User: What is the target, and where does the binder sit on it?

Reply: The target is an SCP domain-containing protein from fabids, possibly just one domain of it. The binder, a nanobody, covers a site made of helices, strands and loops, where aromatic side chains lie among many acidic ones. All structures and binding outcomes here come from computational prediction, not measurement.

User: Here is the target: MGFTRLYFPLSLFCFTGLVLTHVYAFPVRNPNQDFVDAHNAARAQVGVGPLSWNHTLAAYALKYANQQVTKNCEMEHSGGPYGENLAEGYGSMTGEEAVKFWLTEKQHYDYHSNSCVGDECLHYTQVVWRKSVHLGCARVKCHNGWMFVICSYYPPGNIEGQRPY

And here is the starting nanobody, numbered sequentially along its chain: QVQLVESGGGLVQAGGSLRLSCAASGSTSSIFHMGWYRQAPGKQRELVAVISFFGKKGYADSVEGRSTISSDNAKNTVYLQLSSLKPEDTAVYYCNAKRLTSTPDPEGYDYWGQGTQVTVSS

In silico complex, binder last:
Amino acid sequence: MGFTRLYFPLSLFCFTGLVLTHVYAFPVRNPNQDFVDAHNAARAQVGVGPLSWNHTLAAYALKYANQQVTKNCEMEHSGGPYGENLAEGYGSMTGEEAVKFWLTEKQHYDYHSNSCVGDECLHYTQVVWRKSVHLGCARVKCHNGWMFVICSYYPPGNIEGQRPY
Amino acid sequence: QVQLVESGGGLVQAGGSLRLSCAASGSTSSIFHMGWYRQAPGKQRELVAVISFFGKKGYADSVEGRSTISSDNAKNTVYLQLSSLKPEDTAVYYCNAKRLTSTPDPEGYDYWGQGTQVTVSS
Repeated sequence: MGFTRLYFPLSLFCFTGLVLTHVYAFPVRNPNQDFVDAHNAARAQVGVGPLSWNHTLAAYALKYANQQVTKNCEMEHSGGPYGENLAEGYGSMTGEEAVKFWLTEKQHYDYHSNSCVGDECLHYTQVVWRKSVHLGCARVKCHNGWMFVICSYYPPGNIEGQRPY
Repeated sequence: QVQLVESGGGLVQAGGSLRLSCAASGSTSSIFHMGWYRQAPGKQRELVAVISFFGKKGYADSVEGRSTISSDNAKNTVYLQLSSLKPEDTAVYYCNAKRLTSTPDPEGYDYWGQGTQVTVSS
């Protein structure tokens, strides 16, 4: 049974006008783990080793994401030294949702020719890039109600002439 | 790239309804959101409704309860049902698709239709 309950500790607050109830602690689920888990599930399907979270990449990702808050979540790549996937979602977007969207590109990656066929595939190939071993991501809410999502990868993937796996 | 073709606009009396349609063609598999924006004369373009690739819907407060966005993925088409229309809903309605690319696009990641006029008369 892989279920985790949010629960509140039982409390004795009858005298405040409320029946004392168990107040669950804030969720202990690490939102960064959603990114890691979704990447590593996809990597396992193609026989590629897992990514590990890296605080330097996460700090980079967050710094860049914060710059986009006042730009209405403009989907412009940071131009930095890392591999990079971007996404955005209205109201919210979880790490799992972002990665699932990037993975829809698998249908366009042709392994035999090592090329994108019919449409873009480079978000997928970065997710499953064997030589990328570190991951750091961030999510920020922009002033227009959209959420900006960025993941940074090191070593960077999508190197011309190389294969993801 | 992506081409968007809107239809269904027109003149309608206050309290009436319209259904707008937007068909997407081209490189549609990388579209992660489609939606509708509107622009009244002298106003900035504003969000009306969006639907994600996974079917998650969002609405601007000004139209919540009076609009429904839906999709037909087999036809790469989204629909906006507008009801209880008011003169303030008069605007050009634009279909939008957000497509992720791995390389810069001179027009960015947003694709827009030509717009369809909705006019609500009293």

Assess whether T103R, in CDR3, damages predicted binding.

Reply: It doesn't; predicted binding improves. The nanobody's T103 has no steady contact, and the arginine only grazes target L122, while nanobody T101 loses its packing against target E120. These contacts don't explain the gain, though a positive charge may suit the acidic surroundings. This candidate becomes the template, the design that further mutations build on.

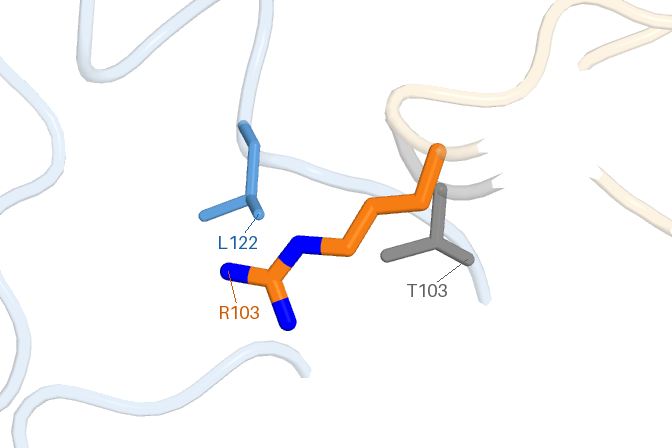
T103R near target L122, with the old side chain in gray, the new one in orange and target residues in blue. Only one of the repeated predictions is pictured each time, with dashes for its possible hydrogen bonds; the discussion ignores those that don't recur across predictions.

User: Sort K56R/K98I into one of three bins: stronger binder, weaker binder, or no change.

Reply: A much weaker binder, by prediction. In CDR2, arginine preserves K56's hydrogen bond to target S92 and salt bridge with target E97. In CDR3, isoleucine packs against target W146 and E88 but gives up K98's salt bridge with E88. Leaving that acid without its partner is a plausible cause, although the mutations aren't separated. The template stays.

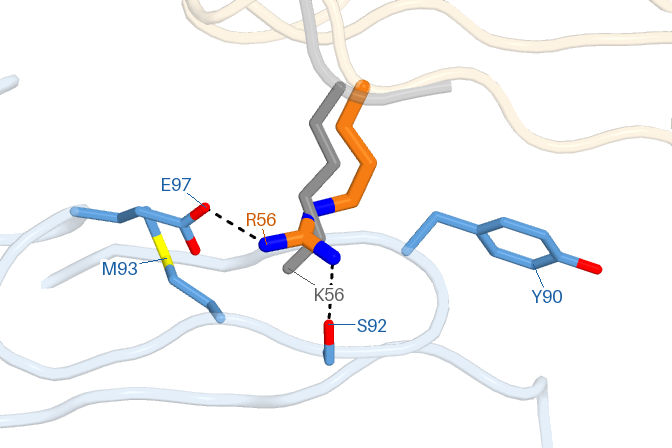
K56R with target Y90, S92, M93 and E97.

User: Categorise H33I, in CDR1: affinity-enhancing, affinity-reducing, or affinity-neutral.

Reply: It is predicted to be affinity-reducing. Both side chains pack against target W146, but nanobody K98 loses its salt bridge with target E88, and nanobody S102 its hydrogen bond to target E120. Histidine may help organise the polar contacts around it. The mutation is dropped.

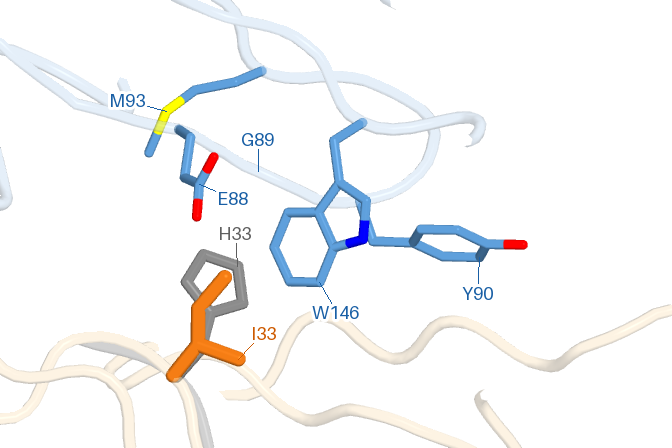
H33I with target E88, G89, Y90, M93 and W146.

User: Is F32I/D110N likely to gain or lose affinity?

Reply: It is predicted to gain affinity. In CDR1, F32 packs against target E88 and F101; isoleucine keeps F101 and trades E88 for M93, a better chemical match. Nanobody H33 gains a hydrogen bond to E88's backbone, and nanobody K98 now packs against that residue. Position 110 in CDR3 has no steady contact either way, but removing a negative charge could help near an acidic target. Neither mutation can take sole credit, and both enter the template.

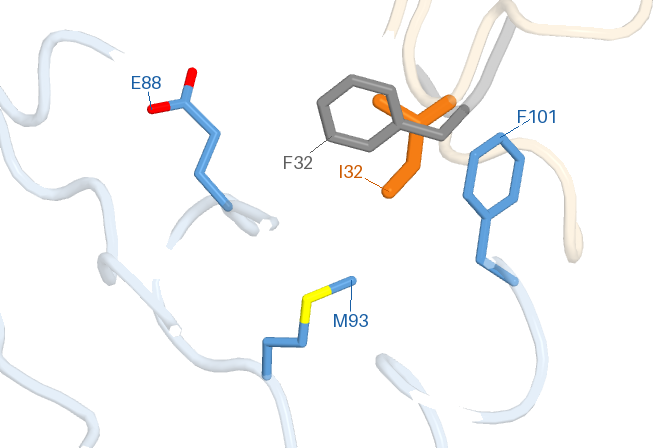
F32I with target E88, M93 and F101.

User: True or false: T101R, in CDR3, would outperform the template.

Reply: False, the two are predicted to roughly tie. Arginine keeps the threonine's packing against target E120, adds a salt bridge with it, and hydrogen bonds through its backbone to target H77. However, nanobody R99 loses its own bridge with E120, so the arginines may simply be trading a partner. The template is unchanged.

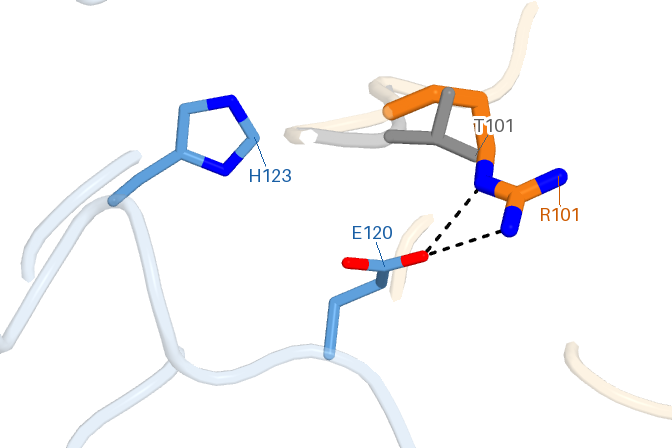
T101R with target E120 and H123.

User: Could H33I weaken the interaction now that the template carries F32I/D110N?

Reply: Yes, it is expected to weaken it. Packing against target W146 survives, but isoleucine cannot make histidine's hydrogen bond to the backbone of target E88. Having fared worse in both backgrounds, hydrophobic bulk seems a poor substitute for this polar ring. H33 stays.

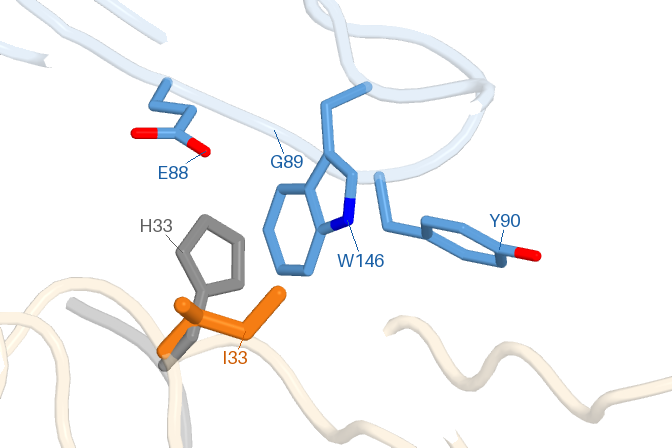
H33I with target E88, G89, Y90 and W146.

User: Assess whether H33I/G58I damages binding.

Reply: It does; predicted binding suffers badly. In CDR2, G58 only brushes target Y90, whereas I58 packs against it, and I33 contacts target G89, Y90 and W146. Yet target E88 loses both its hydrogen bond from position 33 and its salt bridge with nanobody K98. The added packing apparently cannot repay those losses. Neither mutation is kept.

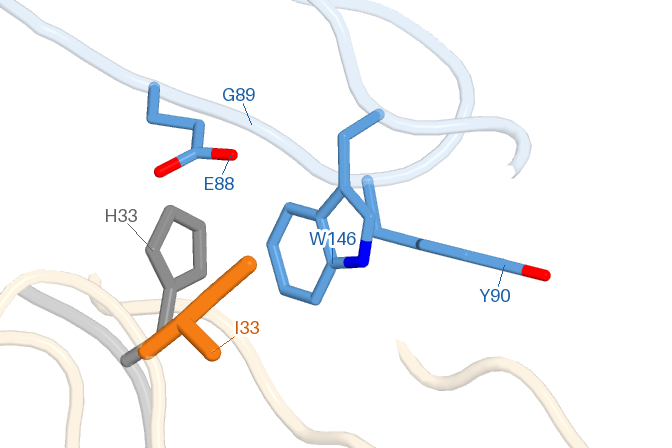
H33I with target E88, G89, Y90 and W146.

User: Which bin does K56A fall into: stronger, weaker, or no change?

Reply: Weaker, according to the prediction. The lysine hydrogen bonds to target S92, including its backbone, and forms a salt bridge with target E97. Alanine has neither the reach nor the charge and makes no steady contact, which suggests those polar links matter. The template keeps K56.

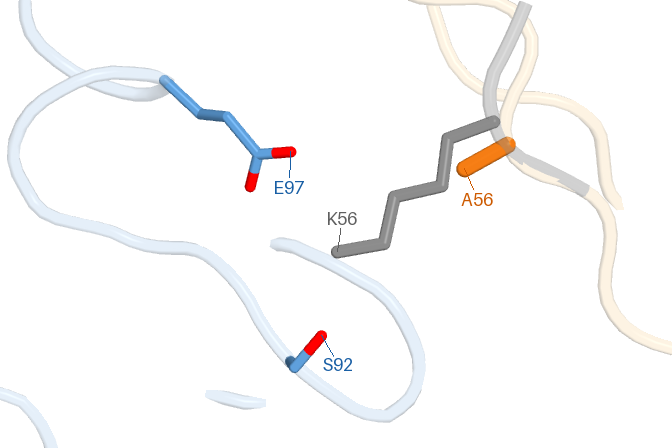
K56A with target S92 and E97.

User: Categorise H33I/R99N by its effect on affinity.

Reply: Strongly affinity-reducing, as modelled. Position 33 again loses its hydrogen bond to target E88. In CDR3, R99 forms salt bridges with target D119 and E120, while the short, neutral asparagine has no steady contact. The drop exceeds that of H33I alone, suggesting that R99 contributes too. Both mutations are discarded.

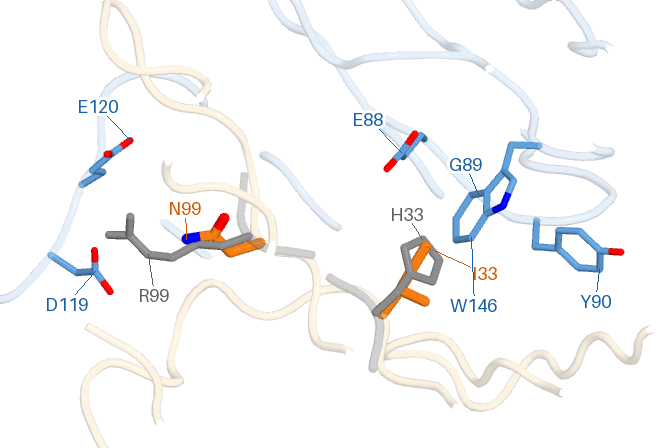
H33I/R99N with target E88, G89, Y90, D119, E120 and W146.

User: Is Y59R, in CDR2, likely to gain or lose affinity?

Reply: Likely neither; predicted affinity holds. Tyrosine and arginine each just skim target Y90, so this position is probably too peripheral for the swap to matter. The template remains as it is.

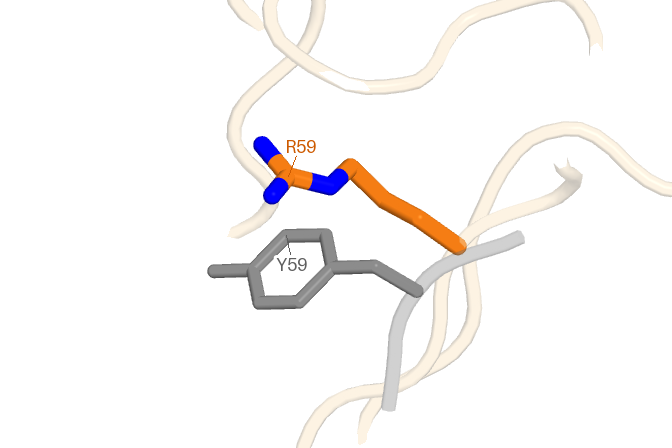
Y59R, with no target residue close enough to be drawn.

User: True or false: F54Q/G58F, both in CDR2, would outperform the template.

Reply: False, they are predicted to be about level. F54 packs against target K100 and F101, whereas glutamine makes only glancing contact with target E97 and K100. F58 packs against target Y90, but nanobody V50 loses its contact there. Gains and losses may cancel, or both mutations may matter little. Neither is carried forward.

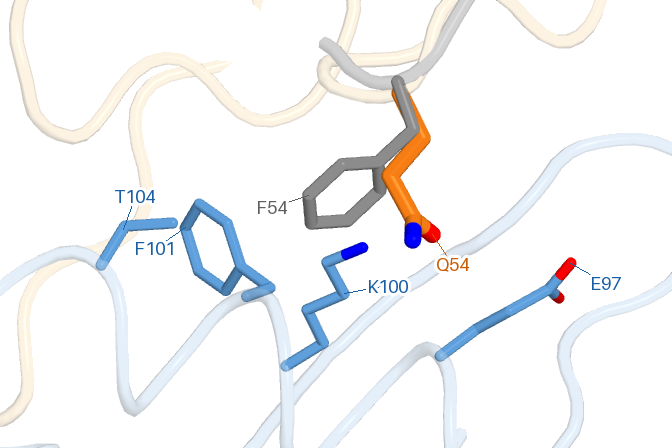
F54Q with target E97, K100, F101 and T104.

User: Could F54L weaken the interaction?

Reply: Unlikely; it is predicted to strengthen it. Leucine packs against target E97 and K100 in place of K100 and F101. Nanobody F53 also gains contact with K100, and nanobody Y109 gains a hydrogen bond to the backbone of target M75, although R99 loses its bridge to target E120. A smaller hydrophobic side chain may fit better along the carbon stems of these charged helix residues. F54L joins the template.

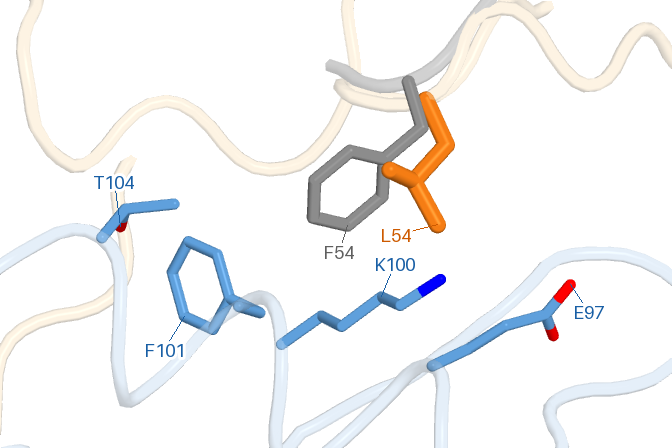
F54L with target E97, K100, F101 and T104.

User: Assess whether Y109R, in CDR3, damages binding.

Reply: It does; predicted binding falls sharply. The tyrosine packs against target M75 and hydrogen bonds to its backbone, while arginine makes no steady contact. Nanobody H33 also loses its bond to target E88, and nanobody K98 its packing against target W146. The ring seems to brace this part of the interface in a way that positive charge cannot. Y109 stays.

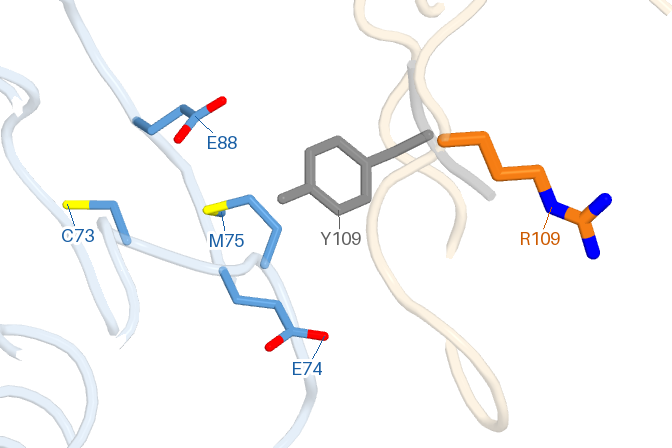
Y109R with target C73, E74, M75 and E88.

User: Sort R103G: stronger binder, weaker binder, or no change.

Reply: A weaker binder is predicted. In the current template, R103 packs against target L122 and forms a salt bridge with target E160. Glycine loses both, merely brushes target H77, and may also loosen CDR3. Arginine's advantage over both threonine and glycine suggests that reach and charge help here, and it is retained.

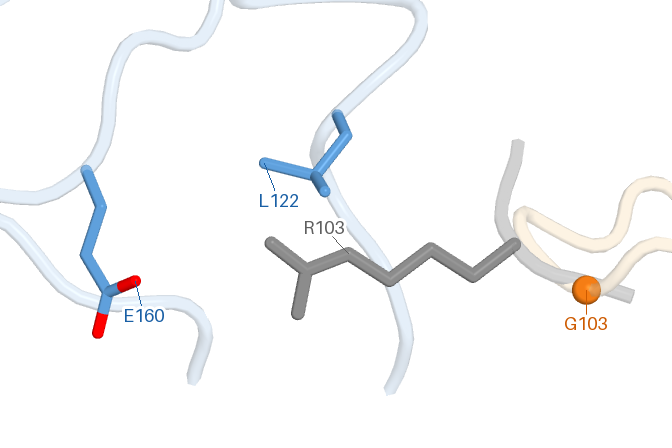
R103G with target L122 and E160.

User: Is L54R affinity-enhancing, affinity-reducing, or affinity-neutral?

Reply: Heavily affinity-reducing, in the prediction. Leucine packs against target E97 and K100. Arginine keeps only the K100 contact and brings its positive charge close to that lysine's. Repulsion is the likely problem, since neutral glutamine was tolerated here alongside G58F. The template keeps leucine.

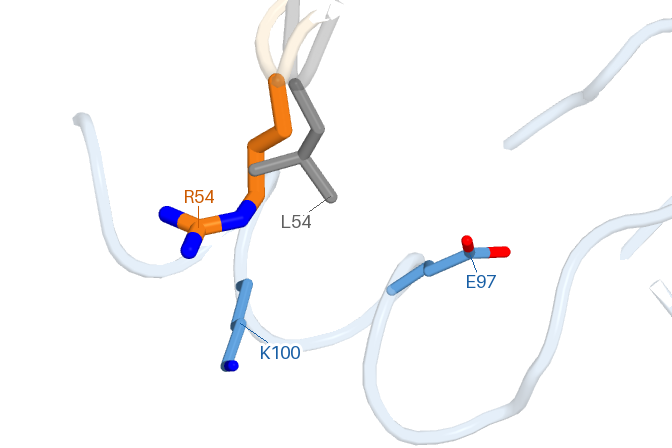
L54R with target E97 and K100.

User: Is I32S/Y109R likely to gain or lose affinity?

Reply: It is expected to lose a great deal. I32 packs against target A87, M93 and F101, but the small, polar serine retains only F101. R109 again loses the contacts with target M75. Because Y109R alone already causes a large predicted drop, serine's share is unclear. Neither mutation is kept.

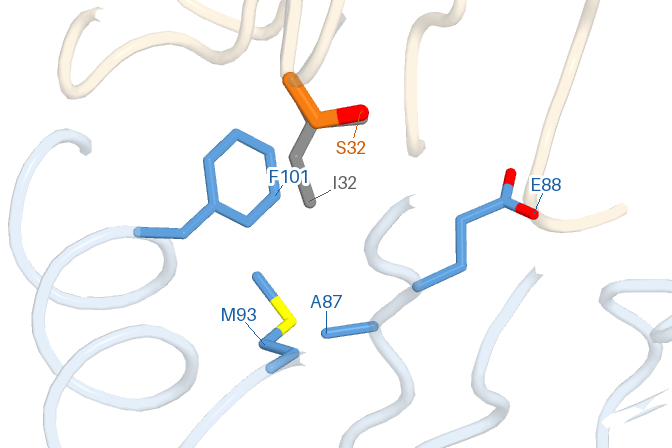
I32S with target A87, E88, M93 and F101.

User: True or false: S30W, in CDR1, would outperform the template.

Reply: False, it is predicted to underperform by a wide margin. The serine lightly touches target F101, E105, D119 and E120. Tryptophan packs against target E105, H108 and D119 and hydrogen bonds to D119, while nanobody F53 loses contact with target T104. The added contacts don't explain the drop, though a bulky ring may crowd this polar spot. S30 stays.

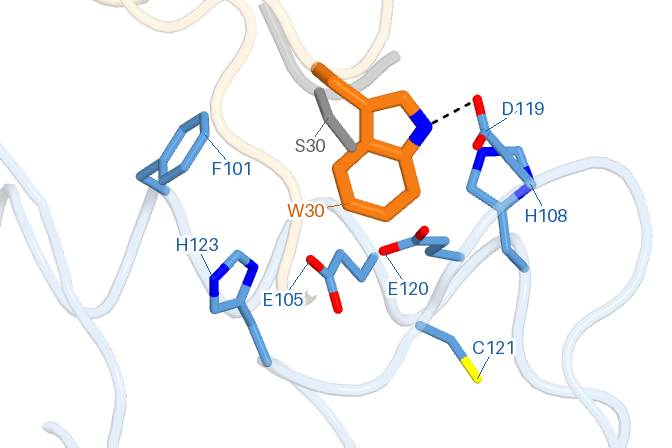
S30W with target F101, E105, H108, D119, E120 and H123.

User: Which design comes out best overall?

Reply: The template carrying F32I/F54L/T103R/D110N. It is predicted to bind far better than the starting nanobody, and its interface is modelled with confidence.

Its sequence is: QVQLVESGGGLVQAGGSLRLSCAASGSTSSIIHMGWYRQAPGKQRELVAVISFLGKKGYADSVEGRSTISSDNAKNTVYLQLSSLKPEDTAVYYCNAKRLTSRPDPEGYNYWGQGTQVTVSS

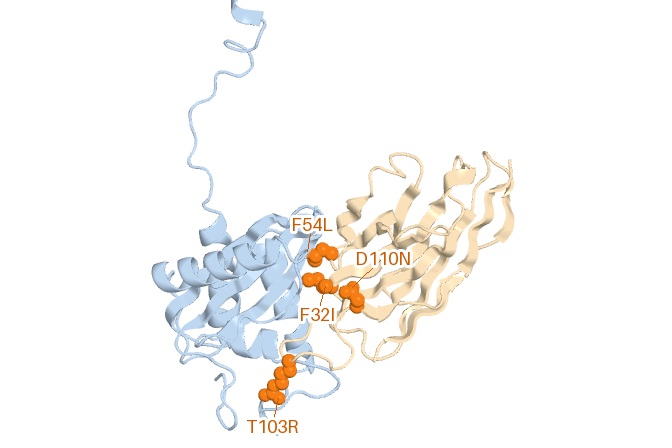
The whole final complex, with the target in pale blue, the nanobody in pale orange and side chains that differ from the start as orange spheres.

User: What does this target want from a binder?

Reply: The predictions favor positive side chains placed where they can reach its acids: nanobody K56 at target E97, K98 at E88, R99 at D119 and R103 at E160. They also favor rings that both pack and hydrogen bond, with nanobody H33 at target W146 and E88, and Y109 at target M75.

Medium-sized hydrophobic side chains suit nanobody position 54, against target E97 and K100, and probably position 32, against target A87, M93 and F101, though I32's gain comes together with D110N. Nanobody L47, V50, F53 and L100 supply further packing, but no candidate varies them.

The predictions argue against positive charge beside target K100, tryptophan at nanobody position 30, isoleucine at 33, arginine at 109, and mutations that strip target E88 of its polar partners. Extra charge or packing is not enough in itself, and appears to help only when it fits its neighbours and preserves the key contacts.